The target is an HK97 gp10 family phage protein from Methanobrevibacter sp., and the binder was a 70-residue minibinder. Every structure and binding effect described here comes from calculation rather than experiment.

Target sequence: MPVEITRNDTFTKKTDSSAYIKAMEDTVSEVSQKTMSECQSECPVRTGNLRDSHSVESDGMEATIRNSAEYWMYVVYGTSRMSANNYPQRAWNTIISQDMIGEIFKNKLKENGIDTE

Starting binder: QEFEEFTLKIDGNEIKIDNRPIFKKFQKKIKKLFERFKKSGIDEEVLVKAARKLVKEIIKEFLEKEKEKE

Predicted complex (target, then binder):
């Protein structure tokens, strides 16, 4: 049985801006998901609770990564007994330094039926 | 015109990533172009060419901004 391929309605998308806007929103979503995954890779791990407590939500051109572990702020900012570990900033710096956001956007445009060549 | 990169802010238990500055200019231009198409009946080929040009401009601006950080 062949895999059903969801086709973009290229005529409709060529005649309004929704495909371009969706490509931007999909770019934000992918960048945010990659950043969350990098946070999970770089955070300290003992039981895995801190790693597994990350979540991400994107809405339009904005995204929020949350960590539900109550001690998360002590890890990131440190205490009198524990050095600060700003792994979220490092994760972000890693993602942004890869020069990938333009390429992701090109790919999202193509997925929405927009020629990038 | 003010030109901003993505920003990240840590606030309480949240990490906020604001991608709006990079795409705000492109969103405004592309919406305006399609509104003109709907109102004036610009030929579809002209619309597609203009939209493709805007796409190339924002992608080029993306890459040039990242190089200028040096």
């Amino acid at each position: 049985m062949p895999v059903e391929i969801t086709r973009n309605d290229t005529f409709t998308k060529k005649t309004d801006s929704s495909a371009y806007i969706k490509a931007m929103e999909d770019t934000v979503s992918e960048v945010s998901q990659k950043t969350m995954s990098e946070c999970q890779s770089e955070c300290p791990v003992r039981t895995g609770n801190l790693r597994d407590s990350h979540s991400v939500e994107s809405d339009g051109m904005e995204a929020t990564i949350r960590n539900s572990a109550e001690y998360w702020m002590y890890v990131v900012y440190g205490t009198s007994r524990m050095s600060a570990n700003n792994y979220p900033q490092r994760a972000w710096n890693t993602i942004i330094s890869q020069d990938m956001i333009g390429e992701i956007f090109k790919n999202k445009l193509k997925e929405n039926g927009i020629d990038t060549e | 015109q003010e030109f901003e990169e993505f920003t990240l802010k840590i606030d309480g238990n949240e990490i906020k990533i604001d991608n709006r500055p990079i795409f705000k200019k492109f969103q405004k231009k592309i919406k305006k172009l399609f509104e003109r198409f709907k109102k004036s009946g610009i030929d579809e080929e002209v619309l597609v060419k203009a939209a493709r040009k805007l796409v190339k401009e924002i992608i080029k601006e993306f890459l040039e901004k990242e190089k200028e950080k040096e």

The site combined a largely hydrophobic helical surface, including target Y20, M24, V28, W92, I101 and F105, with a strand running from target E62 to R66. The starting binder paired a strand of its own with that strand and laid two helices across the helical surface. All edits below were made in the binder.

## Design 1: N19F

N19F was predicted to bind much better and became the current lead. In the binder's first helix, N19 had touched target V28 and made a backbone hydrogen bond with target M61. Phenylalanine kept both and also reached target V31, W92 and I101. A large nonpolar ring probably filled this hydrophobic pocket better than a small polar amide could.

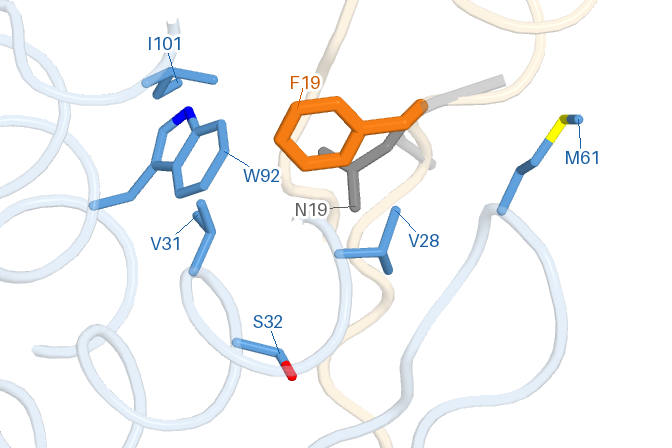
N19F among target V28, V31, M61, W92 and I101, with the old side chain gray, the new one orange and target residues blue. Only one of the repeated predictions is pictured each time, with dashes for its possible hydrogen bonds; the text counts only contacts that most of the models share.

## Design 2: I30H + K69Y

With I30H + K69Y, the modelled interaction got much weaker. Binder I30 had rested against target Y20, and K69, late in the second helix, against target I96. Neither replacement held a steady contact, and the binder shifted. Losing nonpolar packing on both helices may have loosened it, though the two effects could not be separated.

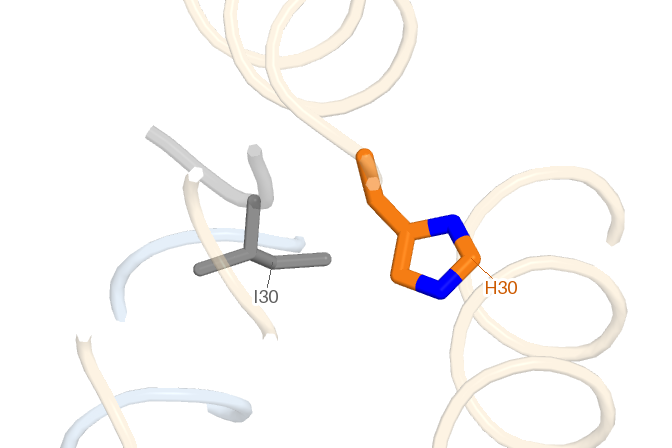
I30H with the old binder laid onto the new pose and no target residue close enough to draw.

## Design 3: F37M + F62L

The calculation strongly disfavored F37M + F62L. Binder position 37 had no steady target contact before or after. In the second helix, L62 kept the phenylalanine's contacts with target I101 and G102 and added F105. Elsewhere, binder F19 lost target I101, but the contacts at the edited positions did not explain so large a drop.

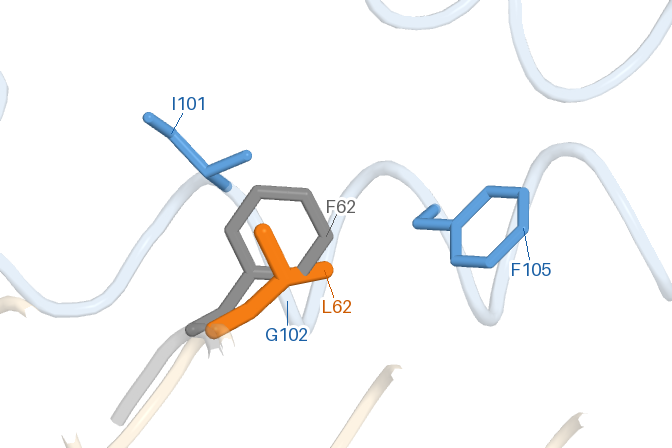
F62L beside target I101, G102 and F105.

## Design 4: E14N

E14N greatly reduced predicted binding. On the binder's second strand, E14 had lain against target T64 and R66, forming a salt bridge with the arginine. Asparagine still touched T64 but offered R66 only a hydrogen bond. The shorter, neutral side chain was probably a poor substitute for the charge pair.

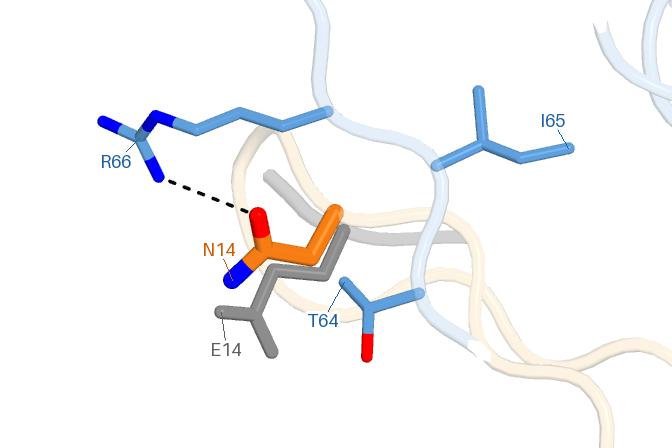
E14N facing target T64, I65 and R66.

## Design 5: K16I + R20K

K16I + R20K was predicted to bind better, and the pair entered the current lead. On the second strand, binder position 16 exchanged contact with target T64 for E62. K20 kept the arginine's salt bridge to target E62 but gave up its packing against that residue and M61. Isoleucine's preference for strands may have helped, although neither edit was tested alone.

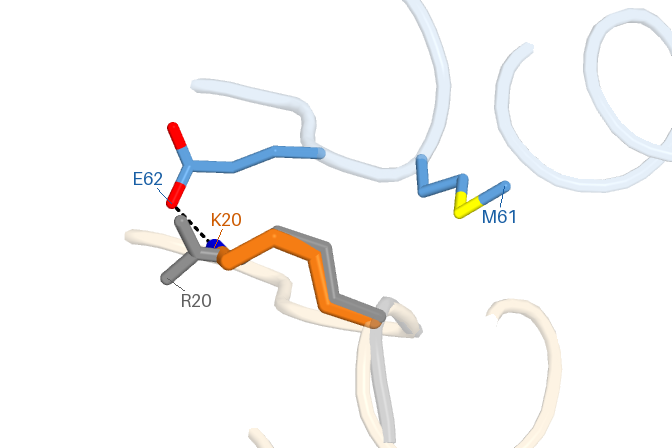
R20K near target M61 and E62.

## Design 6: E14N

Applied to the updated lead, E14N again made the modelled interaction much weaker. The salt bridge with target R66 once more became a hydrogen bond, and new hydrogen bonds from binder N13 to target N67 did not compensate. The same result in two backgrounds strengthened the case for a negative charge here.

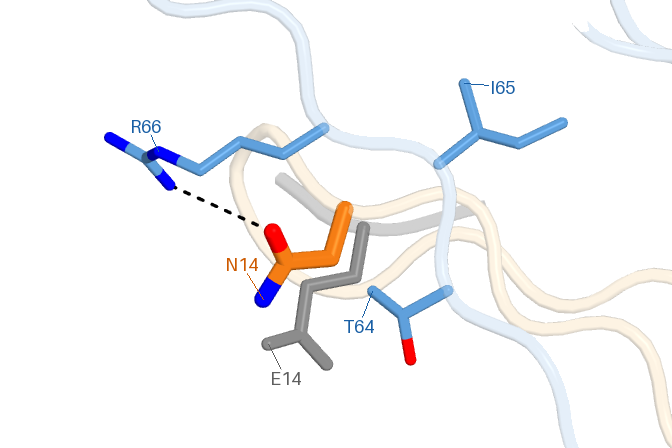
E14N with target T64, I65 and R66.

## Design 7: I10L + I17L + I59M

Predicted binding fell sharply with I10L + I17L + I59M. Binder position 10, on the first strand, moved from target V76 and P88 to Y77. L17 kept its contacts with target S32, T35 and W92 and added packing against A63, while M59 traded target G102 for F105. All three stayed hydrophobic, so shape or the loss of strand-favoring isoleucines may have mattered, but no single edit could be blamed.

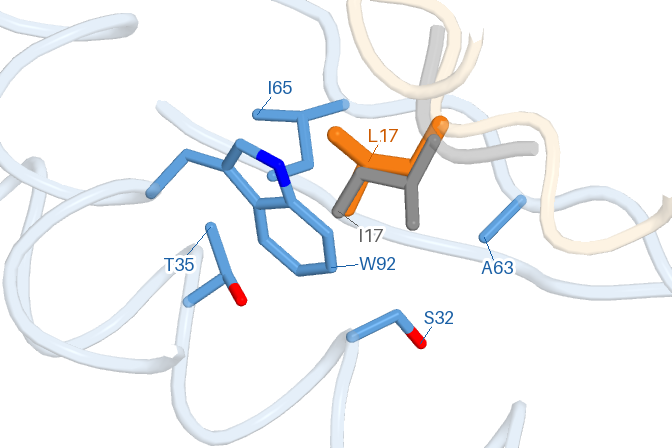
I17L among target S32, T35, A63, I65 and W92.

## Design 8: I59E

I59E was predicted to bind much worse. In the second helix, binder I59 had covered target G102 and K106. Glutamate touched only K106 and formed no salt bridge with it. The position seemed to need close nonpolar packing over the glycine, despite the nearby positive charge.

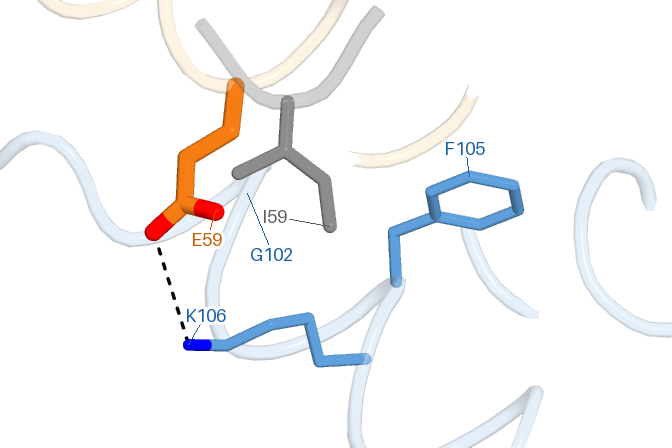
I59E beside target G102, F105 and K106.

## Design 9: F6L + F19I + F62W

The combination F6L + F19I + F62W was heavily disfavored by the calculation. Binder loop residue 6 left target W92 and I101 for I96. I19 lost target I101 and the backbone hydrogen bond to M61, while W62 added target F105 to its existing contacts. Shrinking two rings that had met at I101 plausibly left that patch poorly covered, though the tryptophan may also have contributed.

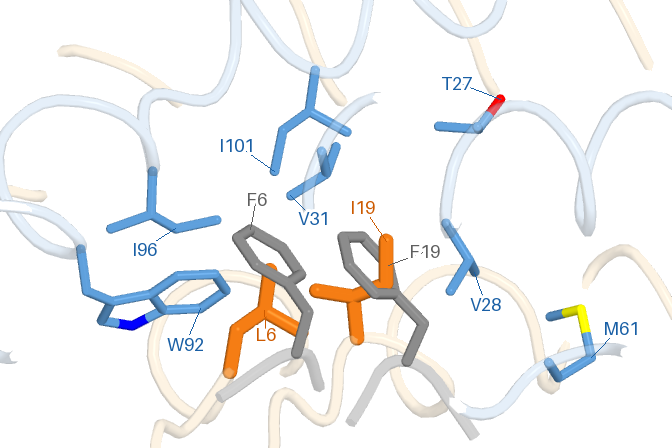
F19I and F6L around target V28, V31, M61, W92, I96 and I101.

## Design 10: L8F + Q27K + F62I

L8F + Q27K + F62I reduced predicted binding. On the first strand, binder F8 added target P88 to the leucine's contacts with Q89 and W92. In the first helix, K27 kept target I21 and M24 but lost M61. I62 touched the same target residues as the phenylalanine had. These modest changes did not reveal which edit was costly.

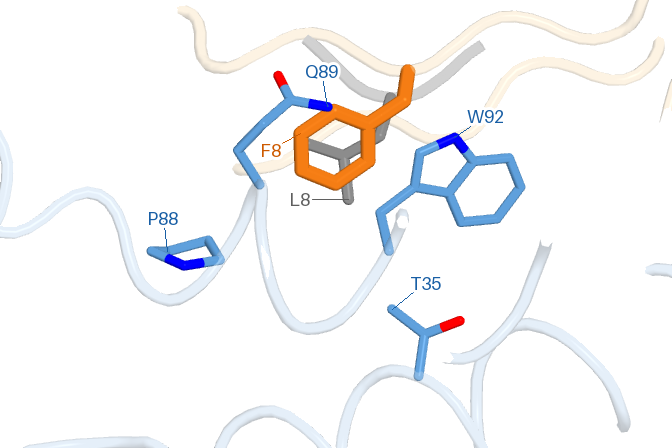
L8F near target T35, P88, Q89 and W92.

## Design 11: N13I + R52Y

The modelled interaction weakened greatly with N13I + R52Y. Binder loop position 13 still touched target M73. In the second helix, R52 had formed a salt bridge with target D115 and lain against E117, whereas tyrosine met K106 and T116. The binder shifted, and its F6 lost target W92 and I101. Removing a positive charge from this acidic tail was a plausible cause, though it was not isolated.

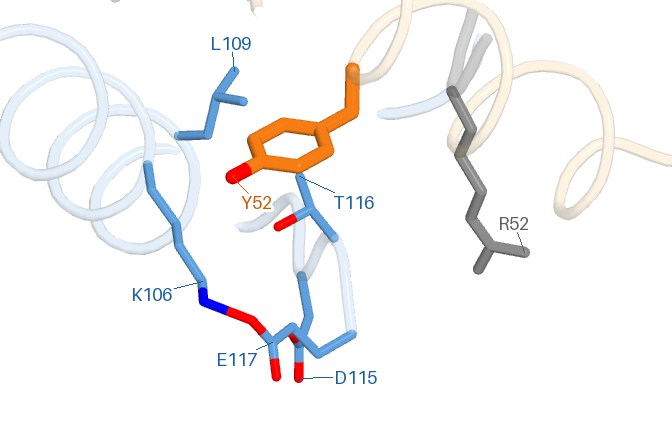
R52Y near target K106, L109, D115, T116 and E117.

## Design 12: I10L + F23N

I10L + F23N was predicted to bind far worse. The complex could not be modelled with confidence, so the new contacts were unknown. In the current lead, binder I10 touched target V76 and P88, and F23 sat among target M24, T27, V28, M61 and F105. A small polar residue would be expected to suit that hydrophobic cluster badly, but I10L had also appeared in the disfavored design 7.

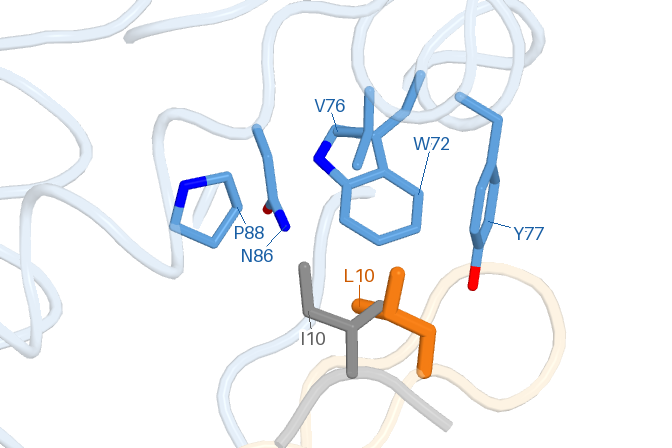
I10L with target W72, V76, Y77, N86 and P88.

## Design 13: L8F

L8F alone left predicted binding essentially unchanged and was not kept at this point. The ring added target P88 while binder F19 lost target W92, perhaps an even trade. This suggested that the loss in design 10 involved Q27K, F62I or both.

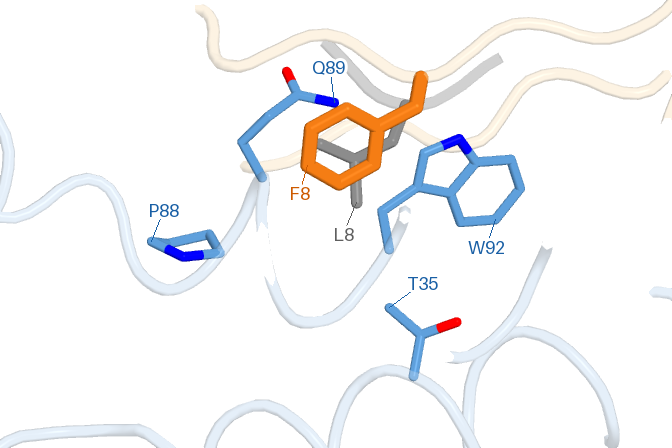
L8F against target P88, Q89 and W92.

## Design 14: L8N + I59V

For L8N + I59V, predicted binding was greatly reduced. Binder N8 kept target W92 but lost Q89, and V59 still touched target G102 and K106. Binder G12 also lost its hydrogen bond to target Y77. Both edits removed nonpolar bulk, which may have loosened the packing.

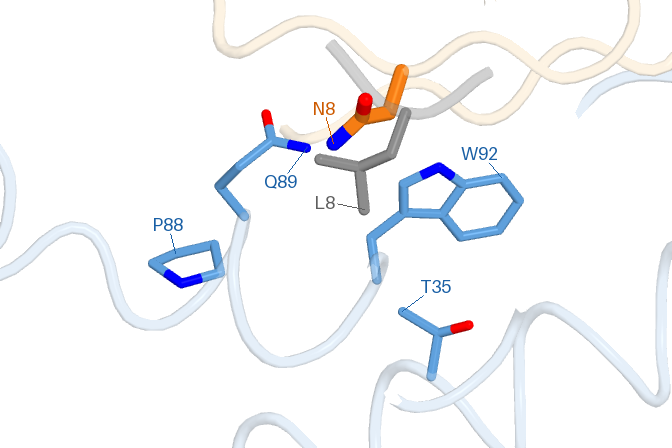
L8N near target P88, Q89 and W92.

## Design 15: L8W + N13G

The calculation came out strongly against L8W + N13G. Binder W8 touched target P88 but lost Q89 and W92. G13, with no side chain to rest on target M73, only grazed the surface, and the hydrogen bond from binder G12 to target Y77 disappeared. Tryptophan may have been too large, or glycine may have made the loop too flexible.

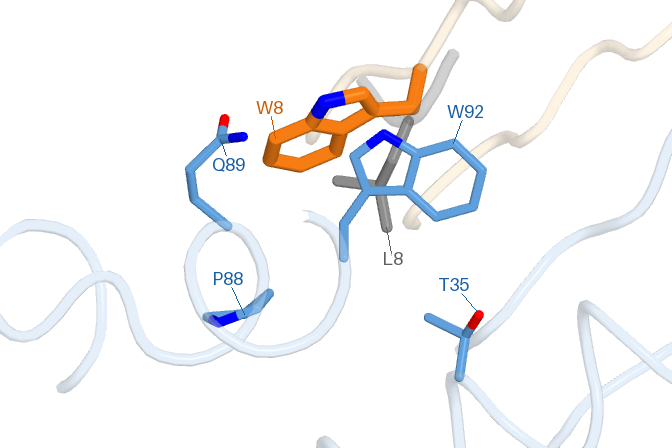
L8W beside target P88, Q89 and W92.

## Design 16: L8F + K31E + E70Q

L8F + K31E + E70Q improved predicted binding, and all three were carried into the current lead. Binder F8 again added target P88. In the first helix, position 31 exchanged contact with target I21 for a hydrogen bond to S17. At the binder's C-terminus, E70 had sat near the like-charged target D99; glutamine instead hydrogen-bonded to D99 and the I96 backbone and touched S97. Since L8F alone had been neutral, the gain probably involved one or both polar edits.

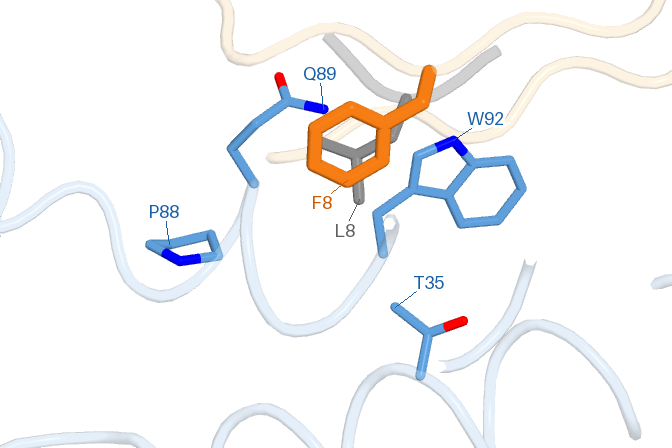
L8F with target T35, P88, Q89 and W92.

## Design 17: F19L + F26L

F19L + F26L was predicted to bind worse. Binder L19 kept target V28 and the M61 backbone bond but lost V31 and I101. Further along the first helix, L26 kept target M24 and F105 but lost Y20. Leucine seemed to lack the reach of the rings, although the cost could not be divided between the edits.

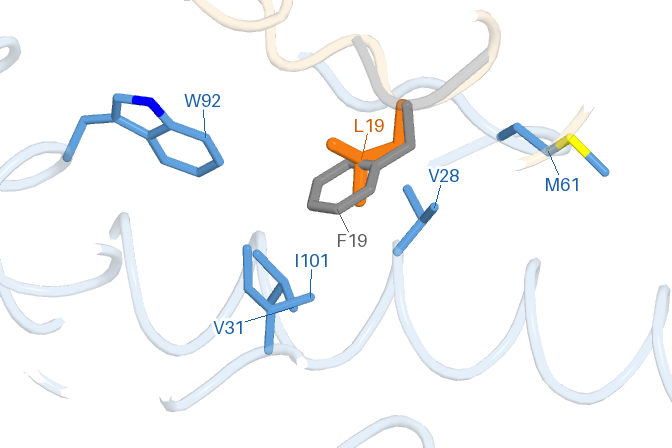
F19L among target V28, V31, M61, W92 and I101.

## What the target wants

Design 16 was the best overall, carrying L8F + K16I + N19F + R20K + K31E + E70Q. It had a confidently modelled interface and was predicted to bind much better than the start.

Final binder: QEFEEFTFKIDGNEIIIDFKPIFKKFQKKIEKLFERFKKSGIDEEVLVKAARKLVKEIIKEFLEKEKEKQ

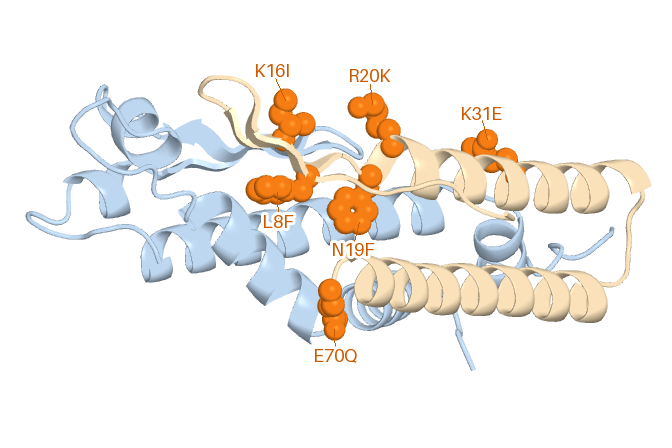
The final complex, with the target pale blue, the binder pale orange and side chains that differ from the start as orange spheres.

Single edits gave the clearest guidance. The predictions favored phenylalanine at binder position 19 against target V28, V31 and I101, glutamate at 14 opposite target R66, and isoleucine at 59 over target G102 and K106. Position 8 accepted leucine or phenylalanine beside target W92.

With less certainty, since these edits came in groups, they favored keeping binder F6, F23, F26, I30 and F62 on the hydrophobic surface, I10 and I17 in the strands, and R52 by target D115. The favored combinations also placed isoleucine at 16 and lysine at 20 by target E62, glutamate at 31 by target S17, and neutral glutamine at 70 by target D99.

Changes to avoid, by these predictions, were neutralizing binder E14, putting an acid at 59, and shrinking the interface rings or making them polar. Even swaps between similar hydrophobic residues were often part of disfavored designs.